# Designing an antibody Fv against a universal stress protein

The target is a universal stress protein from Actinophytocola: MPDFEIGKDGLAVIVVGIDGGERARNAAAWATGLARRERARLVLVYVEPITGPAYWSPIGMATAAEAASEFVRELREDAAAYLDASGVRWELVHYRGDPAHGIEAVAEDRRADCIVVGRGGGVPKTLVNEARRPVVVVP

The starting Fv, numbered sequentially along its heavy (H:) and light (L:) chains, is: VH: EVHLLESGGNLVQPGGSLRLSCAASGFSISLYDMSWVRQAPGKGLEWVSGVDGGDDDADYADAVKGRFTITRDNSKNTLYLQMNSLRAEDTAIYYCAKLTGFLYGYRLSSWGQGTLVTVSS VL: DIQMTQSPSSLSASVGDRVTITCQASQDISTYLAWYQQKPGKAPELRIYDASRLQTGVPSRFSGSGSGTDFTFTISSLQPEDIATYYCQQTYDKLLTFGPGTKVDIK

A model of the two together, with the target as the first chain:
């Protein structure tokens, strides 16, 4: 019979999916506040989708990858400016693939206690229906 | 390195149409929120329209809803503002601007120099 | 819509003076606030974001403070090149409303 450790039932790792849009901003704000209150580590996940027309050719793939890498670099710098001052331990993961599966894969690898995502698209429905951990959808 | 260049401003009659362009370089407009902001002669800044990074969801100020349409062409790295049923009060310099940041740090970090639209008989 | 107001609408001050501009939001916007400087005939330029963070390359005489609904923009020692109109802007929601502006002149 597995035993739970007394005092270890709280949140230690929170994954939040981000895509640069406004809905992801609200999810990131909520997740940051939760991480600070729970003294949890925050894992920001940007998933670069690889199914669009840009990925049908080598030139398109290279161009899209360069743009995504530059976006992630800027996002990491801006996140550091805020999060480093807040005392929240954090990292940003750049995942390439399907958004819902990418967020779940990172959450599994980091042993996340919950996943936080913004409302919009099909990603929240997929995560809620298939996730192995709590999912918080932030409007 | 980031550059925004607006064009397409002109003199038009009331009821006319114009399409403004904003050519972007140094970044991909498909990944960032973008905005049009206008300024009537001698007046303040007025946000007109924006499009979300990643999904092209668009928003409009009440004064332009139904008349203006914001779009972007990712292959040309160009933002557009289609303006129909123009009125005298639409006379302004139109700026294109890039939104950047994380959480509380969201801001219009880069602006073009603007293009003048004059709506007059 | 989040309404933004500014005070004063205009001011004149001498070189070296401390200049203070205030901005008020119609609701709590936390620190989702930016300040822009617009010199005559030029495009606006970002000076402050997150209410108090100085944009890279902006002189240290500029500063910002506040949270919630009340915000302050300060020029500690006014210079001739600071003649401009200053705008606050909320970035709390997607309808990125601006304040009406404060025109700053030299006496």
């Amino acid at each position: 019979m597995p035993d739970f450790e007394i005092g270890k039932d709280g949140l230690a790792v929170i994954v939040v999916g981000i895509d640069g849009g406004e809905r992801a901003r609200n999810a990131a704000a909520w997740a940051t506040g939760l991480a600070r209150r729970e003294r949890a580590r925050l894992v920001l996940v940007y998933v670069e989708p690889i199914t669009g027309p840009a990925y049908w050719s080598p030139i398109g793939m290279a161009t899209a990858a360069e743009a995504a890498s530059e976006f992630v670099r800027e996002l990491r710098e801006d996140a550091a400016a805020y999060l480093d001052a807040s005392g929240v331990r954090w990292e940003l993961v750049h995942y390439r693939g399907d958004p819902a599966h990418g967020i779940e894969a990172v959450a599994e690898d980091r042993r996340a206690d919950c996943i936080v995502v913004g409302r919009g698209g099909g990603v929240p429905k997929t995560l809620v229906n298939e996730a192995r951990r709590p999912v918080v959808v932030v409007p | 390195e980031v550059h925004l260049l607006e064009s397409g401003g002109n003199l038009v009659q009331p009821g006319g149409s114009l399409r403004l362009s904003c050519a972007a370089s140094g970044f991909s407009i498909s990944l960032y929120d973008m905005s049009w902001v206008r300024q009537a002669p001698g007046k303040g800044l007025e946000w007109v329209s924006g499009v979300d990074g990643g999904d092209d969801d668009a928003d409009y100020a009440d004064a332009v809803k139904g008349r203006f349409t914001i779009t972007r062409d990712n292959s040309k790295n160009t933002l557009y503002l289609q303006m129909n049923s123009l009125r005298a009060e639409d006379t302004a310099i139109y700026y294109c601007a890039k939104l950047t940041g994380f959480l509380y740090g969201y801001r219009l970090s880069s602006w073009g120099q603007g293009t003048l639209v004059t709506v007059s008989s | 819509d989040i309404q933004m107001t500014q005070s004063p609408s205009s001011l004149s001050a001498s070189v070296g003076d401390r200049v203070t501009i205030t901005c008020q939001a119609s609701q709590d916007i936390s620190t989702y606030l930016a300040w822009y400087q617009q010199k005559p005939g030029k495009a606006p330029e970002l000076r402050i974001y997150d209410a108090s963070r100085l944009q890279t390359g902006v002189p240290s005489r500029f500063s910002g403070s506040g949270s919630g609904t009340d915000f302050t923009f300060t020029i500690s020692s006014l210079q001739p090149e600071d003649i401009a109109t200053y705008y606050c802007q909320q970035t709390y929601d997607k309808l990125l409303t601006f304040g009406p502006g404060t025109k700053v002149d030299i006496k």

All structures and changes in binding here are computed, not measured.

## CDR-H3 and its neighbours

Trial 1 makes H:Thr100→Gln + H:Gly105→Ser, and the modelled interaction gets stronger. H:Thr100 only brushes the target's Glu74 (target residues carry no prefix), while the longer glutamine also reaches toward Asp78. Position H:105 makes no steady contact either way, so the contacts explain little of the gain. This design becomes the parent, on which further mutations are made.

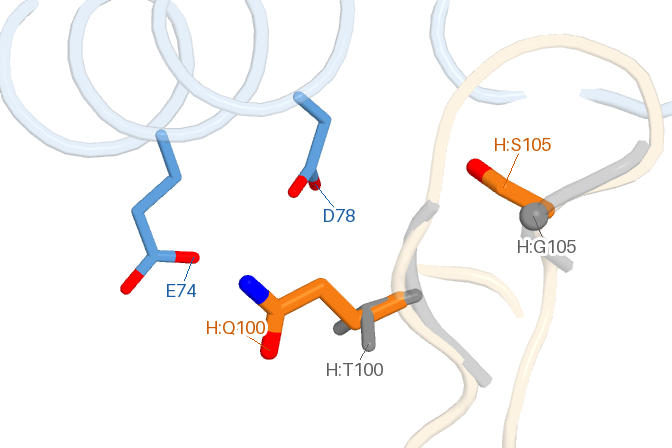
H:Thr100→Gln + H:Gly105→Ser with Glu74 and Asp78, showing old side chains in gray, new ones in orange and target residues in blue. Only one of the repeated predictions is pictured each time, with dashes for its possible hydrogen bonds; the text goes by what most predictions agree on, which may be fewer bonds.

Trial 2, H:Leu31→Phe + H:Tyr32→Leu + H:Asp33→Ser + H:Leu103→Arg, is predicted to bind far worse. The pose shifts, and CDR-H1 loses its packing on Ala67 and Phe71 and the tyrosine's hydrogen bond to Glu74. In CDR-H3, arginine hydrogen-bonds to Tyr82 but gives up the leucine's packing on Ala28 and Thr32. Either loop could be responsible.

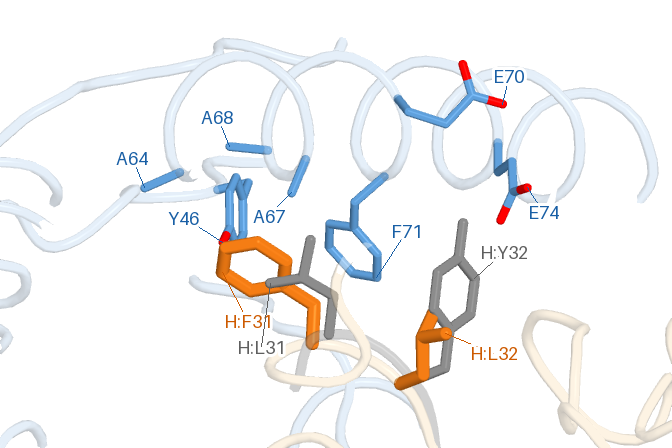
H:Leu31→Phe + H:Tyr32→Leu with Tyr46, Ala67, Phe71 and Glu74.

With H:Leu103→Asp + L:Arg53→Ala in trial 3, the modelled interaction gets much weaker. No reliable pose emerges, so only the old contacts offer clues. The leucine lies against Ala28, Ala29, Thr32 and Tyr82, a largely nonpolar patch likely to disfavor a carboxylate. The arginine's hydrogen bond to the Ala81 backbone is also impossible for an alanine side chain.

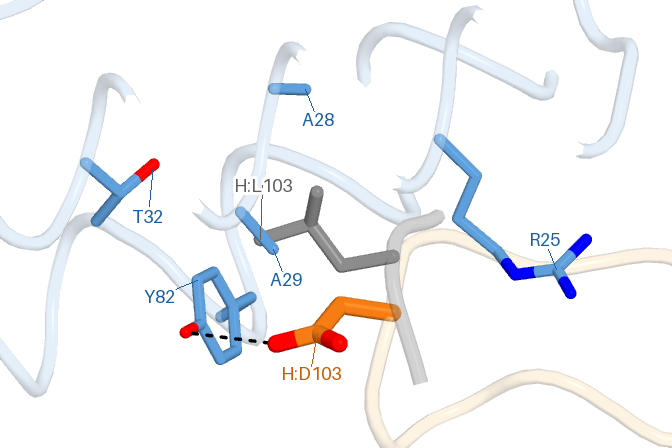
H:Leu103→Asp with Ala28, Ala29, Thr32 and Tyr82.

## CDR-H2 and the target loop around Gly20

Trial 4, H:Asp57→Val, leaves predicted binding about the same. The aspartate's salt bridge with Arg23 gives way to a glancing contact, suggesting that this charge pair is worth little overall. The parent stays.

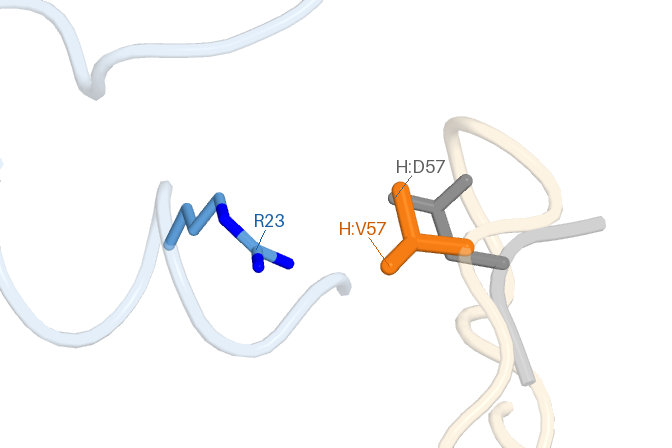
H:Asp57→Val with Arg23.

Trial 5 combines H:Ser28→Ala + H:Gly54→Asn + H:Asp55→Gly + H:Tyr104→Arg and is predicted to bind better. H:Asp55's salt bridge with Arg23 goes, but H:Asn54 now skims Asp19 to Gly21, and H:Gly53 forms a backbone-to-backbone hydrogen bond with Gly20. H:Arg104 packs on Tyr82, where the parent's tyrosine has no steady contact, while H:28 still just grazes Ala67.

Elsewhere, H:Asp33 gains a salt bridge with Arg25, and H:Leu31 trades Ala67 for Tyr46. A closer fit to the target loop may explain the gain, though no mutation can be singled out. All four carry forward in the new parent.

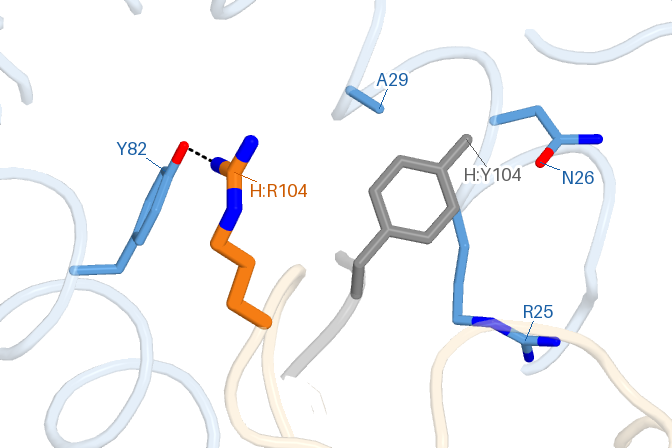
H:Tyr104→Arg with Arg25, Asn26, Ala29 and Tyr82.

The modelled interaction gets weaker in trial 6, H:Ser30→Phe + H:Asp33→Glu. The serine lightly touches Gly20, while phenylalanine finds no steady partner. Glutamate keeps the Arg25 salt bridge but sits near the like-charged Glu22. H:Asp52 also loses its hold on Glu22, and H:Lys98 its salt bridge with Glu74.

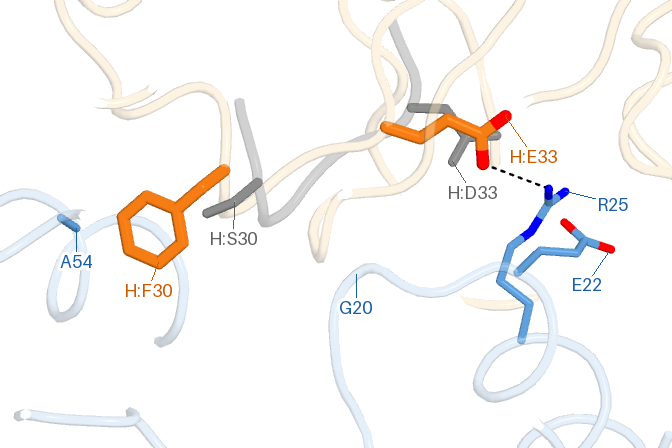
H:Ser30→Phe + H:Asp33→Glu with Gly20, Glu22 and Arg25.

Trial 7, H:Gly53→Glu + L:Lys94→Arg, is predicted to bind worse. Glutamate packs against Asp19, bringing negative charges together, and the backbone bond to Gly20 disappears. L:Arg94 still packs on Glu22 but lacks the lysine's salt bridge, so preserving a charge does not guarantee preserving its pairing.

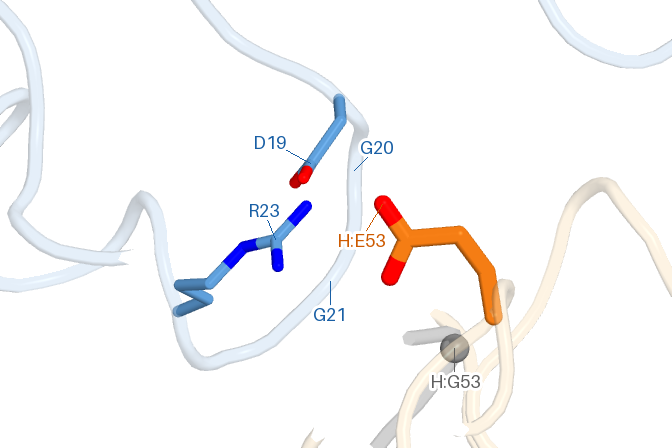
H:Gly53→Glu with Asp19, Gly20, Gly21 and Arg23.

## The Leu44 pocket and the surrounding loops

In trial 8, H:Asp33→Gln + H:Asn54→Arg + H:Asp57→Asn + H:Phe102→Asn makes the modelled interaction far weaker. H:Phe102 fills a mostly hydrophobic pocket lined by Leu44, Leu75, Ala79, Tyr82 and Leu83. In a shifted pose, the small, polar asparagine misses most of that lining, although it hydrogen-bonds to Asp78. The salt bridges from H:33 to Arg25 and from H:57 to Arg23 also go, and a new one from H:Arg54 to Asp19 apparently cannot compensate.

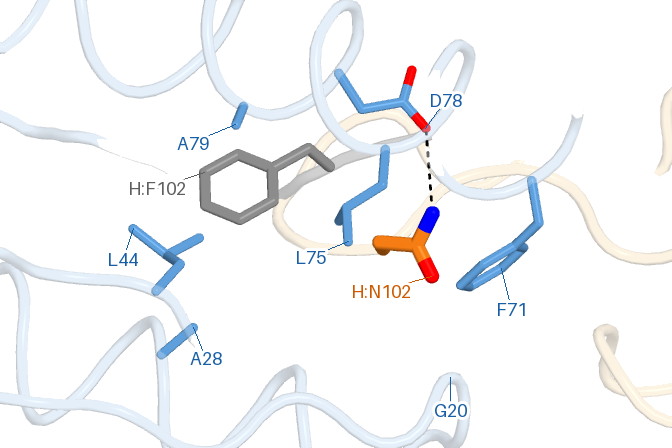
H:Phe102→Asn with Leu44, Phe71, Leu75, Asp78 and Ala79.

Trial 9 makes H:Asp52→Arg + H:Gly53→Ser, which is predicted to bind worse. Arginine forms a salt bridge with Glu22 but also approaches the positive Arg23. Gone are the aspartate's packing and its hydrogen bond to the Glu22 backbone, along with the glycine's bond to Gly20. Close backbone fit seems to matter more here than an added charge pair.

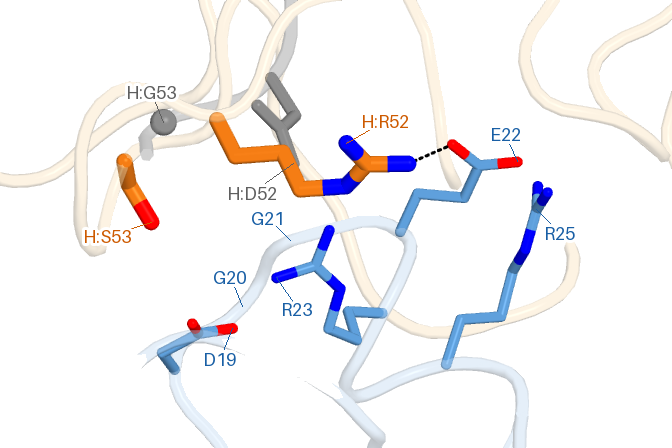
H:Asp52→Arg + H:Gly53→Ser with Gly20, Gly21, Glu22 and Arg23.

H:Phe102→Asn + H:Leu103→Thr + H:Arg104→Tyr + L:Lys94→Arg, trial 10, is predicted to bind much worse. The pose moves, and H:Tyr104 takes over much of the pocket that H:Phe102 vacates, again suggesting that the site suits an aromatic ring. However, H:Thr103 leaves the leucine's patch for Ala24, and the salt bridges from H:Asp33 to Arg25 and from L:94 to Glu22 are lost.

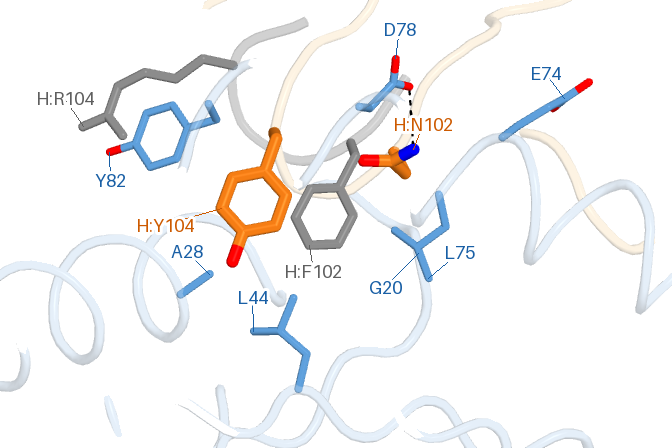
H:Phe102→Asn + H:Arg104→Tyr with Leu44, Leu75, Asp78 and Tyr82, the old binder laid onto the new pose.

## CDR-H1 and the helix carrying Phe71

Predicted binding is essentially unchanged by H:Ser30→Thr in trial 11. Both small hydroxyl side chains only graze Gly20, so the extra methyl probably has little to do. The parent keeps its serine.

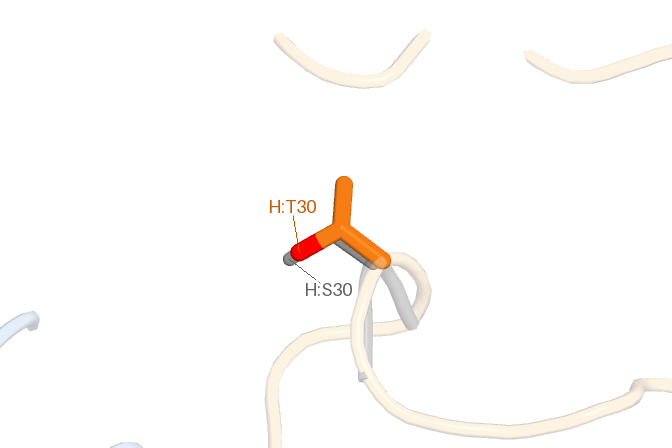
H:Ser30→Thr, with no target residue near enough to be drawn.

Trial 12 brings H:Leu31→Val + H:Arg107→Tyr, and the modelled interaction gets far weaker. The shorter valine keeps Phe71 but no longer packs on Tyr46. Tyrosine reduces the arginine's salt bridge with Asp78 to a hydrogen bond. CDR-H2 also loses its bonds to the Gly20 and Glu22 backbones, so the cost may be spread across the interface.

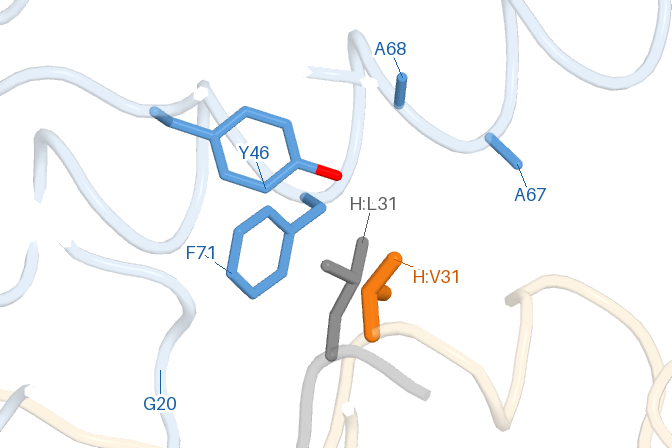
H:Leu31→Val with Tyr46, Ala67 and Phe71.

## CDR-H2 and the aromatic and aliphatic side chains of CDR-H3

Trial 13 is H:Gly53→Pro alone, and it is predicted to bind worse. Proline packs on Gly21, but the bond to Gly20 breaks, the pose shifts and H:Asp33 loses its salt bridge with Arg25. Since the glutamate and serine variants lose the Gly20 bond too, glycine's small size and flexibility probably let the two backbones meet.

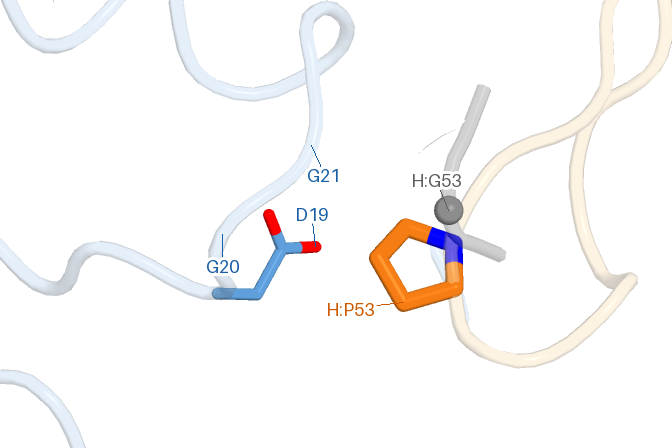
H:Gly53→Pro with Asp19, Gly20 and Gly21.

For H:Asp52→Glu + H:Phe102→Trp in trial 14, the modelled interaction gets weaker. Tryptophan keeps the phenylalanine's pocket contacts and adds Ala28. The longer glutamate loses the aspartate's packing and backbone hydrogen bond while sitting near Glu22's charge, and the Gly20 bond goes too. That points toward H:52, although tryptophan is not tested alone.

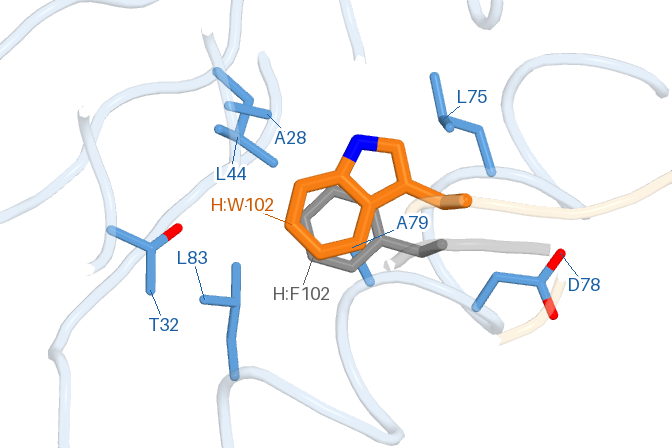
H:Phe102→Trp with Ala28, Leu44, Leu75, Ala79 and Leu83.

Trial 15, H:Tyr32→Phe + H:Leu103→Pro, is predicted to bind far worse. No dependable pose is found, leaving the explanation tentative. Phenylalanine lacks the hydroxyl that tyrosine offers Glu74, and proline may both distort CDR-H3 and fail to cover Ala29, Thr32 and Tyr82 as leucine does.

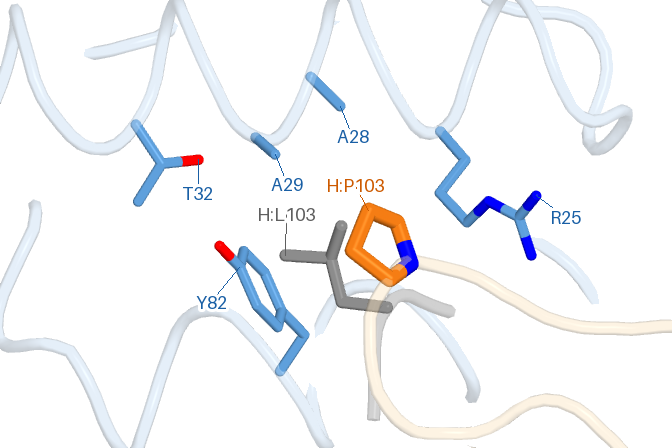
H:Leu103→Pro with Ala29, Thr32 and Tyr82.

Trial 16 repeats H:Asp57→Val on the current parent, and the modelled interaction gets stronger. Here the aspartate pairs with Arg23 but also lies near Glu22. Valine removes both charge interactions and packs on Glu22, while H:Phe102 and H:Leu103 gain contact with Ala28. In trial 4, there is neither that repulsion to relieve nor that packing on Glu22, which may explain the difference. Valine is kept in the new parent.

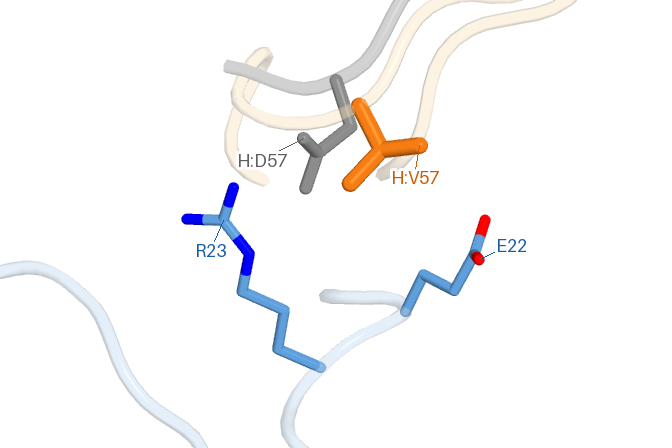
H:Asp57→Val with Glu22 and Arg23.

Trial 17, H:Asp52→Tyr + H:Ser105→Ile, is predicted to bind much worse. Tyrosine packs on Glu22 but loses the backbone hydrogen bond and the Gly21 contact. The Gly20 bond and H:Val57's packing disappear as well, consistent with a bulky ring unseating CDR-H2. Isoleucine packs on Tyr82 where serine only brushes Ala81, but its own effect cannot be separated.

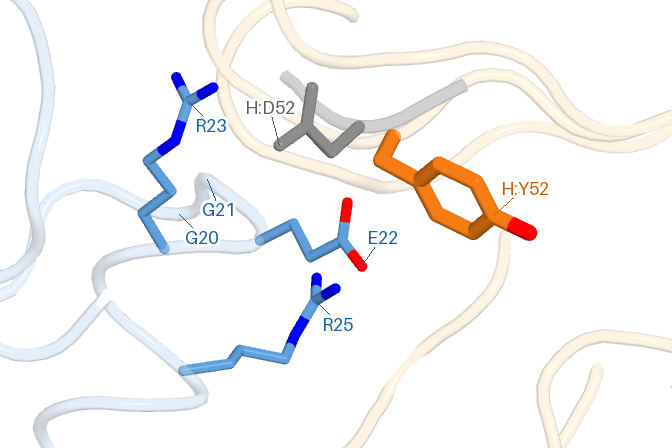
H:Asp52→Tyr with Gly20, Gly21, Glu22 and Arg23.

## The whole interface

The best design comes from trial 16 and also carries the mutations of trials 1 and 5. It has a confidently modelled interface and is predicted to bind far better than the start.

Its sequence is: VH: EVHLLESGGNLVQPGGSLRLSCAASGFAISLYDMSWVRQAPGKGLEWVSGVDGNGDVADYADAVKGRFTITRDNSKNTLYLQMNSLRAEDTAIYYCAKLQGFLRSYRLSSWGQGTLVTVSS VL: DIQMTQSPSSLSASVGDRVTITCQASQDISTYLAWYQQKPGKAPELRIYDASRLQTGVPSRFSGSGSGTDFTFTISSLQPEDIATYYCQQTYDKLLTFGPGTKVDIK

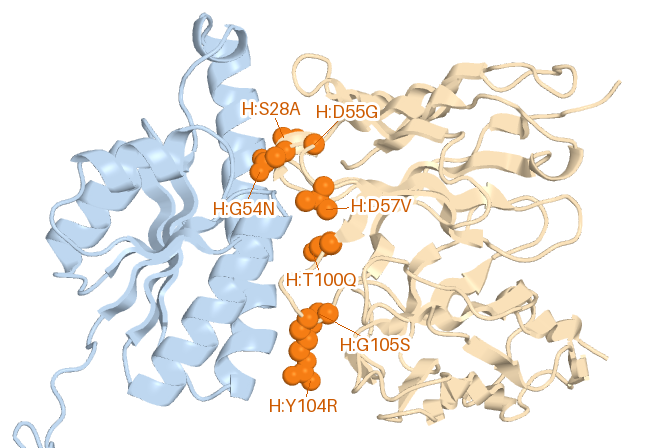
The final complex, with the target in pale blue, the binder in pale orange and side chains that differ from the start as orange spheres.

The predictions favor a hydrophobic core in CDR-H3, with an aromatic ring at H:102 in the Leu44 pocket and leucine at H:103 over Ala28, Ala29 and Tyr82. Beside it, they favor H:Leu31 against Tyr46 and Phe71, and H:Tyr32 packing on Phe71 while hydrogen-bonding to Glu74. Salt bridges flank this core: H:Lys98 with Glu74, H:Arg107 with Asp78, H:Asp33 with Arg25 and L:Lys94 with Glu22. Most of these preferences rest on combined mutations or modelled contacts alone.

Along the target loop, the models favor a close fit from short H:Asp52 and flexible H:Gly53, both bonding to the target's backbone. Once CDR-H2 sits that close, neutral valine suits H:57 better than aspartate, and salt bridges to Arg23 appear dispensable. The predictions argue against larger side chains at H:52 or H:53, polar residues at H:102 or H:103, proline at H:53 or H:103, and new charge pairs that cost packing or backbone hydrogen bonds.